Researcher: The target is a MarR family transcriptional regulator from Acidaminobacter.

Target sequence: MEQGYDHLMGFNLIEIARKIQVAVSKRMEPLGITFAQYRVVSRLWLEEEMTQKALGDVLTLTAATLTPMLQLMERKGWIERTTDERDTRSKKIRLTAIGTEIRRQAFEVVLAYEQEELRVLPEEEVQLMLKWLRLYNAHLTGD

Starting nanobody sequence: QVQLQESGGGLVQAGGSLRLSCAASGNILSTNTTGWYRQAPGKEREFVAAISVEDIILYADSVKGRFTISRDNAKNTVYLQMNSLKPEDTAVYYCASDANRYWGQGTQVTVSS

Co-folded model of the target and the binder:
Amino acid sequence: MEQGYDHLMGFNLIEIARKIQVAVSKRMEPLGITFAQYRVVSRLWLEEEMTQKALGDVLTLTAATLTPMLQLMERKGWIERTTDERDTRSKKIRLTAIGTEIRRQAFEVVLAYEQEELRVLPEEEVQLMLKWLRLYNAHLTGD
Amino acid sequence: QVQLQESGGGLVQAGGSLRLSCAASGNILSTNTTGWYRQAPGKEREFVAAISVEDIILYADSVKGRFTISRDNAKNTVYLQMNSLKPEDTAVYYCASDANRYWGQGTQVTVSS
């Protein structure tokens, strides 16, 4: 019996991630935030402040992609750079009150989508799956 | 030194109106996004409204259509006009600026039924 690509854990994880990203992006449209921008605000929420270089490194985004994205997000009032007068060359990027609330609303979209879609599995199996996904993710990061 | 001061709170009957003010020394409110938050007893602080330097405005769903945020750069003051107040709006209201680095002391708003 020939096994298809869906036998591989890696293939399934990639396809699931793509499907989730497409569905969540569509549900985020009324908020005016893209999935890429959501990744940025989510990381700034977690880390509080970051340089553009650090943000690009963590999200695996080039400066060519990230610079115009951050400029747009700044014009939308979602992010601001530090006001430290003494160090204008290593400015840190932080969420504003608007950016923080937009992230919260976008996170609720993600949470609602996940809760709705995971109802196909018993709760205890969802929790076990989450536990193993966290362990595997940490292993791949080298934690 | 940056200091934010809220004023305009008080006791009001349901359906009434209040206008809160957030005043600051210097130009922090004209050069940074300003947000209003509120905290009711026993609850976590929640977002109410914010205004950016480019006049991009965001409201919490629970206040949209009833509250209006505005800024007067000449007075270095941000306002929150609160109309059609409900008992659920009872809370201490705080303003914050500069990526939420600076906070006021808060002003009490109490809405009686």

Modeller: Every structure and binding outcome here comes from computation, and none from measurement.

Researcher: Numbering each chain sequentially, assume the binder gets methionine in place of Ala50, isoleucine in place of Ala99 and serine in place of Arg101. Ala50 rests on target Ala97 and Ile98. The other two lie against target Arg94, and Arg101 also hydrogen-bonds to target Thr83. Is binding predicted to drop?

Modeller: Yes, it's predicted to drop, so the starting design remains the incumbent, our best so far. The variant cannot be placed reliably on the target, and no single change can be blamed.

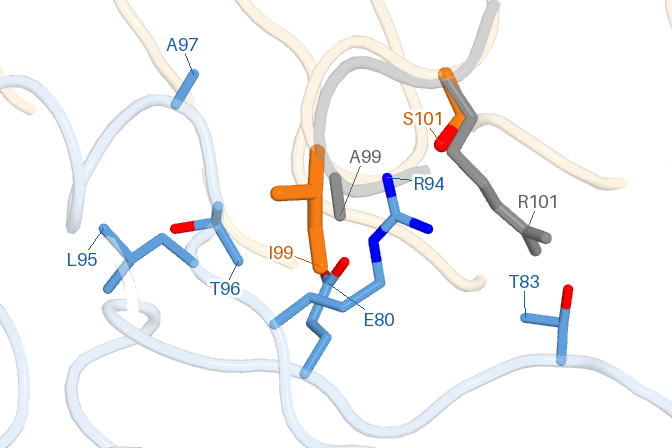
Isoleucine in place of Ala99 and serine in place of Arg101 are overlaid on the earlier pose near target Thr83 and Arg94, with old side chains gray, new ones orange and target residues blue. Dashes in these pictures mark polar contacts in a single prediction; some don't hold up in repeat predictions, and the text doesn't count them.

Researcher: Binder Gly35 and Ile51 graze target Ala97 and Ile98 respectively, while Ile56 leans on target Lys76. Is binding diminished with aspartate in place of Gly35, phenylalanine in place of Ile51 and valine in place of Ile56?

Modeller: Yes, predicted binding is diminished. There is no dependable arrangement to inspect. Added charge or bulk might disturb the nanobody's own packing, but the changes aren't separated.

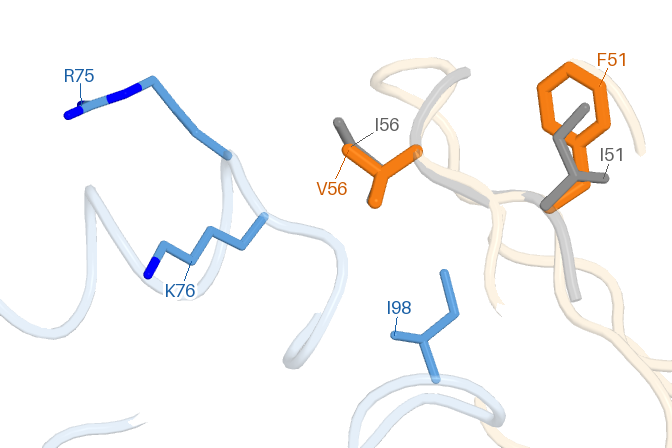
Valine in place of Ile56 and phenylalanine in place of Ile51 are overlaid near target Lys76 and Ile98.

Researcher: Binder Asp98, in CDR3, hydrogen-bonds to target Thr83 but sits near the similarly charged target Glu80. Does glutamate in place of Asp98, with phenylalanine in place of both Ile51 and Ala99, improve recognition?

Modeller: No, predicted recognition worsens, and the new contacts are uncertain. Glutamate keeps the negative charge, and the rings may be hard to accommodate.

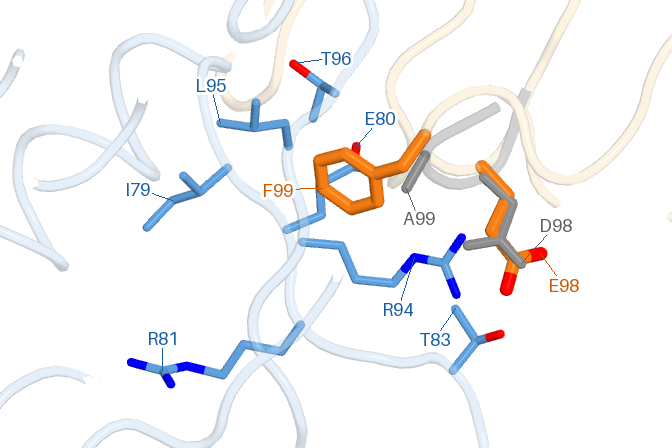
Phenylalanine in place of Ala99 and glutamate in place of Asp98 are overlaid near target Glu80, Thr83 and Arg94.

Researcher: Binder Leu58, in CDR2, nestles against target Ile98, Glu101 and Ile102. Assume arginine in place of Leu58, methionine in place of Ile56 and leucine in place of Ala99. Is binding predicted to drop?

Modeller: Yes, it's predicted to fall, with no clear binding geometry. Arginine brings charge to a largely nonpolar contact, though either companion change could be responsible.

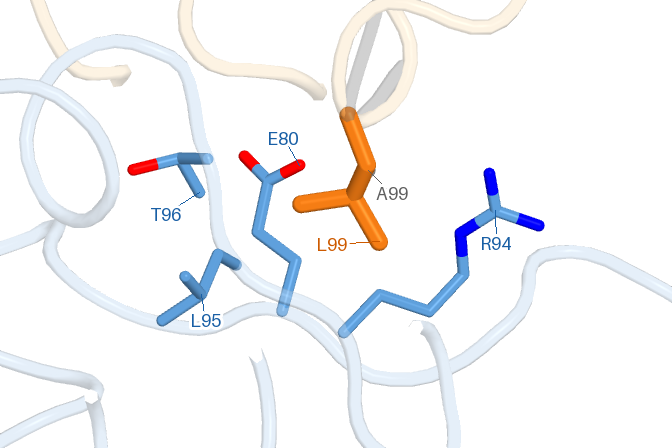
Leucine in place of Ala99 is overlaid near target Glu80 and Arg94.

Researcher: Binder Thr33, in CDR1, hydrogen-bonds to target Glu80 through backbone and side chain, and touches target Thr96 and Ile98. Is binding diminished with tyrosine in place of Thr33, arginine in place of Ile51 and histidine in place of Asp98?

Modeller: Yes, modelled binding is diminished. The placement is unresolved. All these side chains grow, so crowding is one possibility.

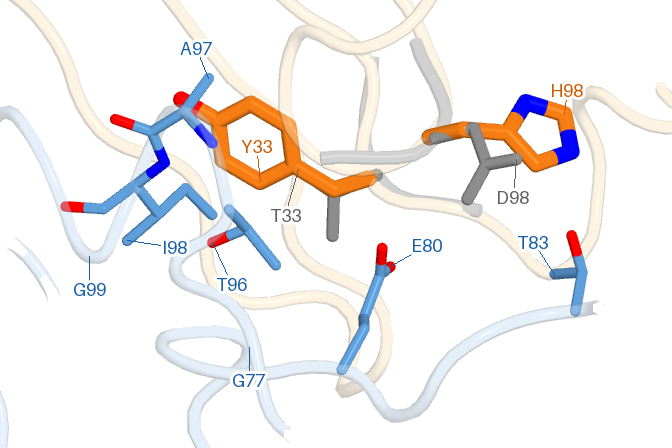
Tyrosine in place of Thr33 and histidine in place of Asp98 are overlaid near target Glu80, Thr83 and Thr96.

Researcher: Does the binder recognize the target better with proline in place of Ile56, phenylalanine in place of Leu58 and glutamine in place of Arg101? The old residues meet the target around Lys76, Ile102 and Arg94, respectively.

Modeller: No, recognition is predicted to worsen. Proline could distort the CDR2 backbone, but without a trustworthy complex the cause stays open.

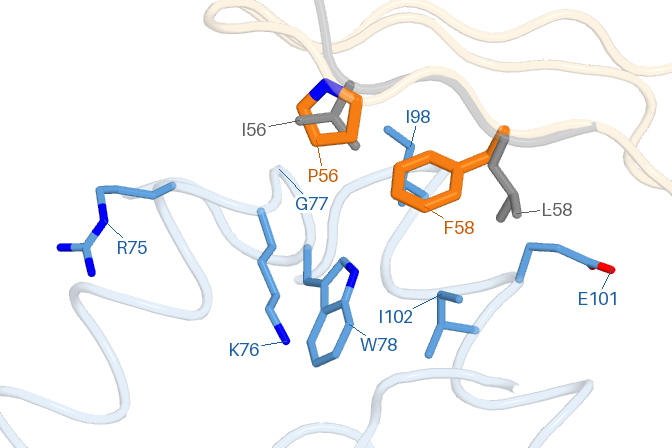
Phenylalanine in place of Leu58 and proline in place of Ile56 are overlaid near target Lys76, Ile98 and Ile102.

Researcher: Binder Asn32 skims target Glu80 and Thr83, and binder Asn100 just reaches target Ala97. Assume tyrosine in place of each, plus aspartate in place of Thr33. Is binding predicted to drop?

Modeller: Yes, a drop is predicted. New contacts can't be assigned, though the aspartate might repel target Glu80, and the tyrosines could also contribute.

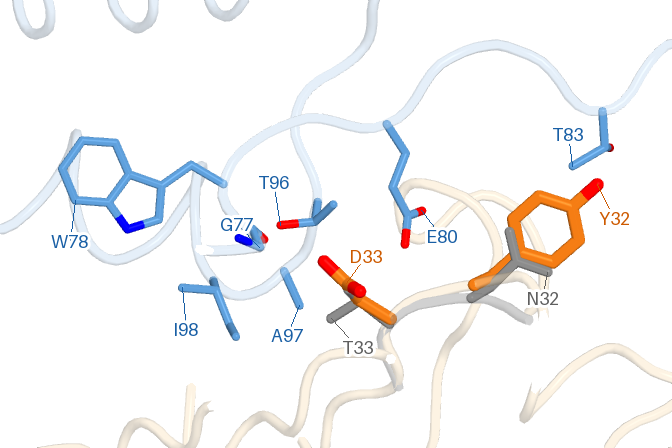
Aspartate in place of Thr33 and tyrosine in place of Asn32 are overlaid near target Glu80 and Thr83.

Researcher: Is binding diminished with only isoleucine in place of Leu58, the binder's contact with target Ile98, Glu101 and Ile102?

Modeller: Yes, it's diminished in the prediction, and the binder has no convincing placement. Isoleucine is similarly hydrophobic but branches nearer the backbone, which suggests that shape matters here.

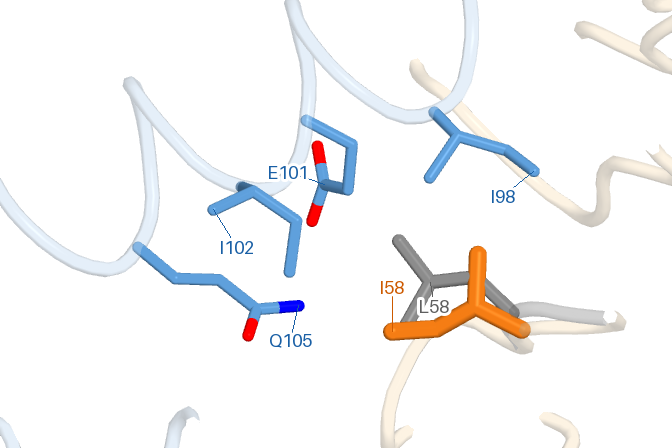
Isoleucine in place of Leu58 is overlaid near target Ile98, Glu101 and Ile102.

Researcher: Binder Ala50 and Leu58 both touch target Ile98, while Asp98 bonds to target Thr83. Do isoleucine in place of Ala50, arginine in place of Leu58 and serine in place of Asp98 confer improved recognition?

Modeller: No, computed recognition worsens, and the geometry is doubtful. Losing the leucine may be enough, so this says little about the other changes.

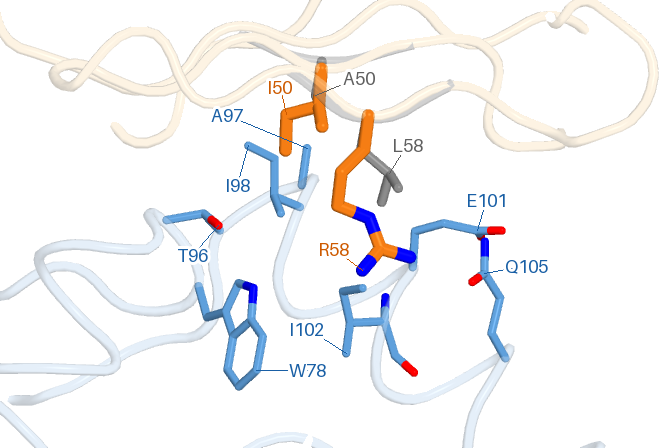
Arginine in place of Leu58 and isoleucine in place of Ala50 are overlaid near target Ala97, Ile98 and Glu101.

Researcher: Assume only leucine in place of Thr33, the binder's hydrogen-bond partner for target Glu80. Is binding predicted to drop?

Modeller: Yes, it's predicted to weaken, with no reliable contacts to read. Leucine is larger and lacks the hydroxyl, and either difference could matter.

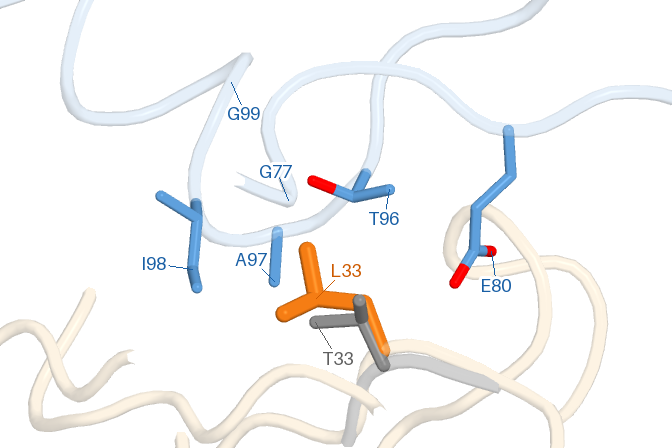
Leucine in place of Thr33 is overlaid near target Glu80, Thr96 and Ile98.

Researcher: At that same contact, is binding diminished with histidine in place of Thr33?

Modeller: Yes, expected binding is diminished, and the complex is again uncertain. Histidine can form hydrogen bonds, so polarity alone seems insufficient.

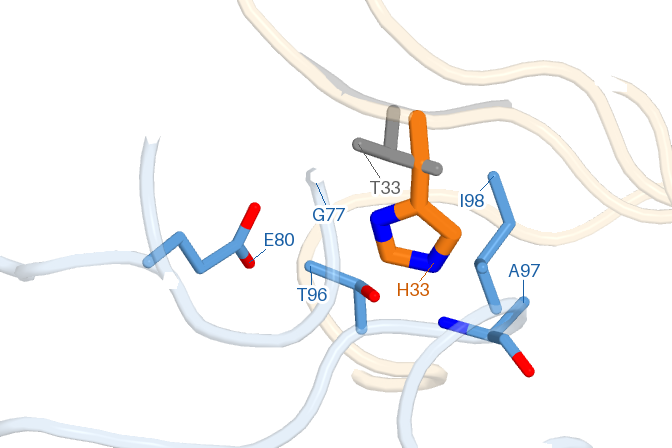
Histidine in place of Thr33 is shown near target Gly77, Glu80 and Ile98.

Researcher: Binder Thr33 also lies against target Thr96 and Ile98. Does phenylalanine in place of Thr33 confer improved recognition?

Modeller: No, predicted recognition worsens, without a settled binding mode. Together, these replacements suggest a tight space suited to a small, hydrogen-bonding side chain.

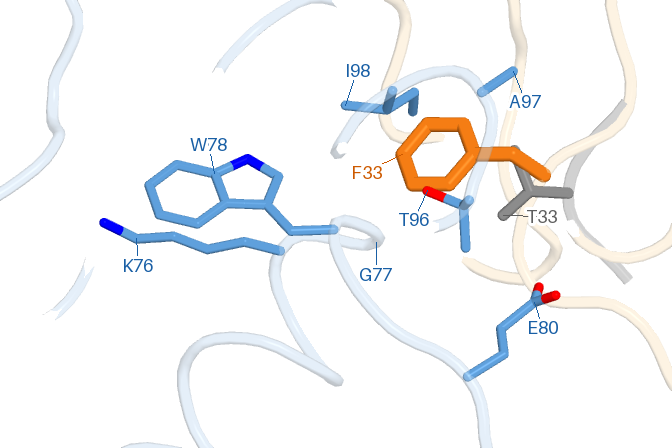
Phenylalanine in place of Thr33 is overlaid near target Glu80, Thr96 and Ile98.

Researcher: Assume histidine in place of Ala99, where the binder rests against target Arg94. Is binding predicted to drop?

Modeller: Yes, it's predicted to drop, so the starting design is still the incumbent. The fit is unclear, but a ring may be too large where a methyl group sits.

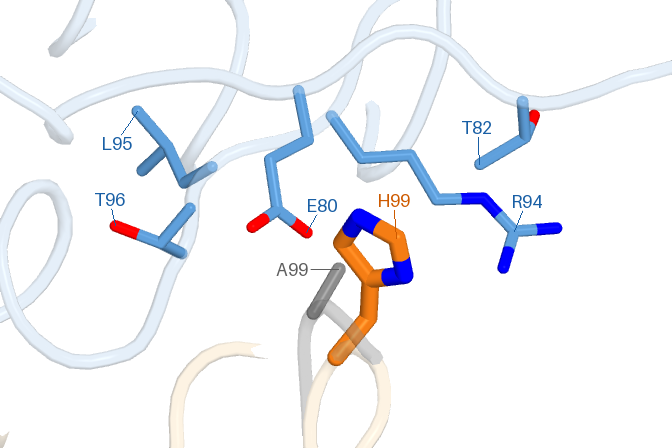
Histidine in place of Ala99 is shown near target Glu80 and Arg94.

Researcher: Is binding diminished with only valine in place of Ile56, which leans on target Lys76?

Modeller: No, predicted binding is enhanced, and this variant becomes the incumbent. Valine touches the same lysine, so that contact doesn't explain the gain. The loss in the second trial, which includes this change, probably involves its companions.

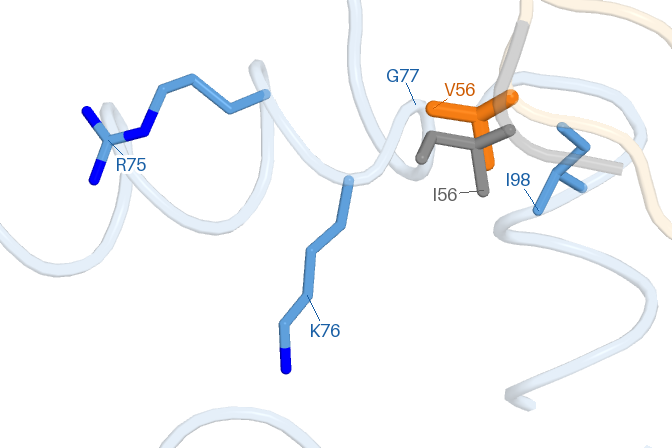
Valine in place of Ile56 is shown near target Arg75 and Lys76.

Researcher: In this incumbent, binder Asn32 brushes target Glu80, Asp98 only grazes target Arg94, and Leu58 keeps its contacts. Do glycine in place of Asn32, glutamate in place of Leu58 and arginine in place of Asp98 improve recognition?

Modeller: No, predicted recognition is far worse, and the incumbent stands. No credible complex emerges. Glutamate would put negative charge beside target Glu101 and sacrifice hydrophobic contact, although its effect isn't isolated.

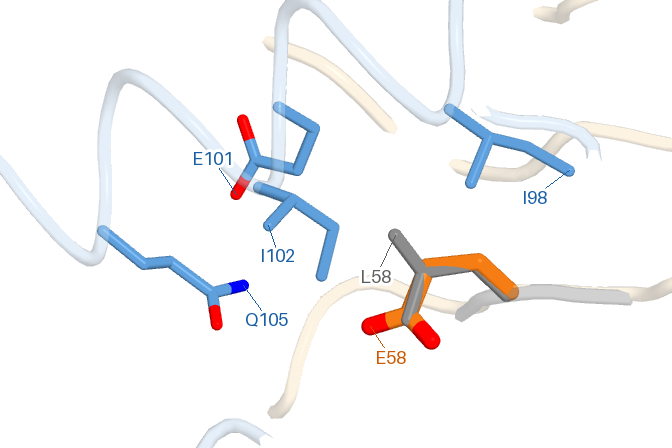
Glutamate in place of Leu58 is overlaid near target Ile98, Glu101 and Ile102.

Researcher: Assume just glycine in place of Asp98, with its marginal contact to target Arg94. Is binding predicted to drop?

Modeller: No, it's predicted to rise, and the incumbent now carries Val56 and Gly98. Glycine hardly reaches target Glu80, but neighbouring binder Ala99 gains a backbone hydrogen bond to target Arg94. Removing a negative charge near Glu80, or freeing the backbone, may let CDR3 settle better.

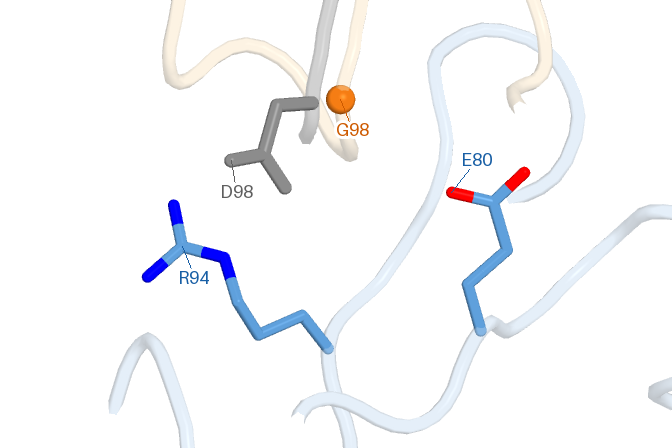
Glycine in place of Asp98 is shown near target Glu80 and Arg94.

Researcher: Binder Asn32 still brushes target Glu80, Val56 meets target Lys76, and Asn100 skims target Ala97 and Thr100. Is binding diminished with glycine in place of Asn32, isoleucine in place of Val56 and leucine in place of Asn100?

Modeller: No, modelled binding is enhanced, and all three changes enter the incumbent. Binder Leu100 sits against target Thr96 and Ala97, while Gly32 and the restored Ile56 keep their predecessors' contacts. The added nonpolar contact is a plausible reason, but no trial isolates it.

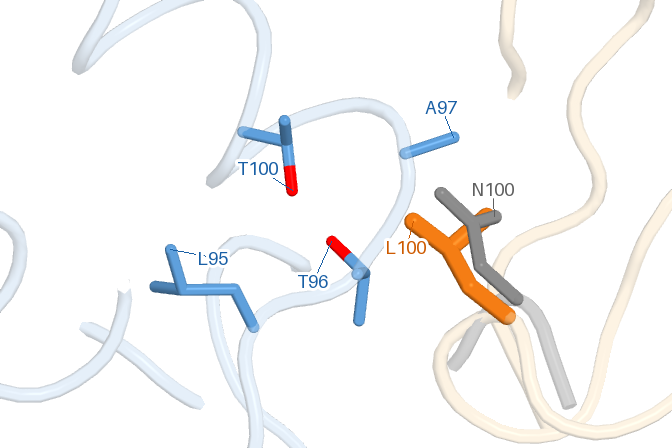
Leucine in place of Asn100 is shown near target Thr96, Ala97 and Thr100.

Researcher: Binder Gly98 now lightly touches target Glu80 and Arg94. Does aspartate in place of Gly98 confer improved recognition?

Modeller: No, recognition is predicted to worsen greatly, so glycine stays. Aspartate lies close to the negative target Glu80, and binder Leu100 loses its contact with target Thr96. Repulsion may be displacing the loop.

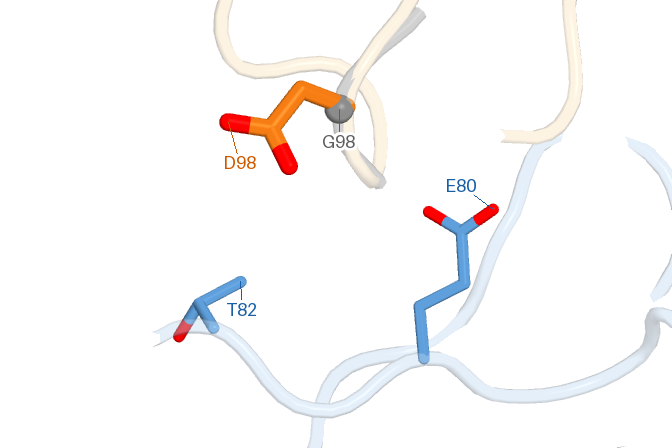
Aspartate in place of Gly98 is shown near target Glu80 and Thr82.

Researcher: Which design is best overall?

Modeller: The incumbent from trial seventeen, with glycine in place of Asn32, glycine in place of Asp98 and leucine in place of Asn100. Its predicted binding is far better than the starting design's, with moderate confidence in the interface.

Final sequence: QVQLQESGGGLVQAGGSLRLSCAASGNILSTGTTGWYRQAPGKEREFVAAISVEDIILYADSVKGRFTISRDNAKNTVYLQMNSLKPEDTAVYYCASGALRYWGQGTQVTVSS

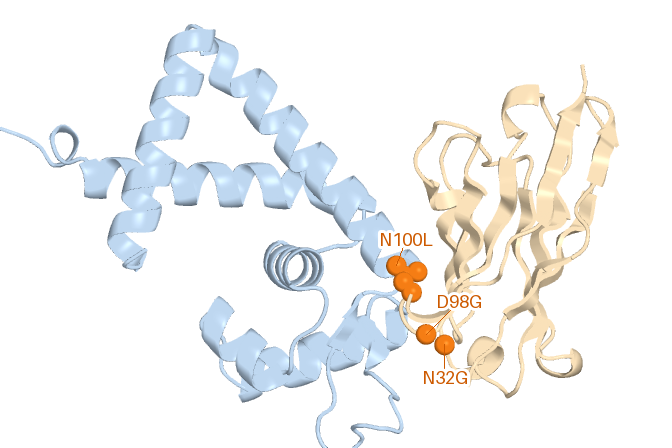
The whole final complex shows the target in pale blue and the binder in pale orange, with side chains that differ from the start as orange spheres.

Researcher: What does this target want from a binder?

Modeller: The predictions favor closely fitting, nonpolar cover around target Ala97 and Ile98. The binder's framework residues Tyr37 and Phe47 meet that alanine, with Phe47 also reaching target Glu101, while binder Thr33, Ala50 and Leu58 meet the isoleucine. Keep leucine at binder position 58, where even isoleucine fares worse. Keep the small, polar Thr33, which in the final model hydrogen-bonds to the backbone of target Gly77 and retains a backbone bond with target Glu80. At binder position 56, valine and isoleucine both reach target Lys76, with valine favored in the only direct comparison.

In CDR3, the predictions favor Gly98 and a small Ala99, which makes backbone hydrogen bonds with target Glu80 and Arg94. Binder Leu100 covers target Thr96 and Ala97, though its separate benefit, like Gly32's, is unknown. Binder Arg101 lies against target Thr82 and Arg94 despite the neighbouring positive charges, and is never changed alone.

Above all, the predictions disfavor aspartate at binder position 98, beside target Glu80. They also argue against larger side chains at binder positions 33 and 99, and against any of the tried replacements for Leu58.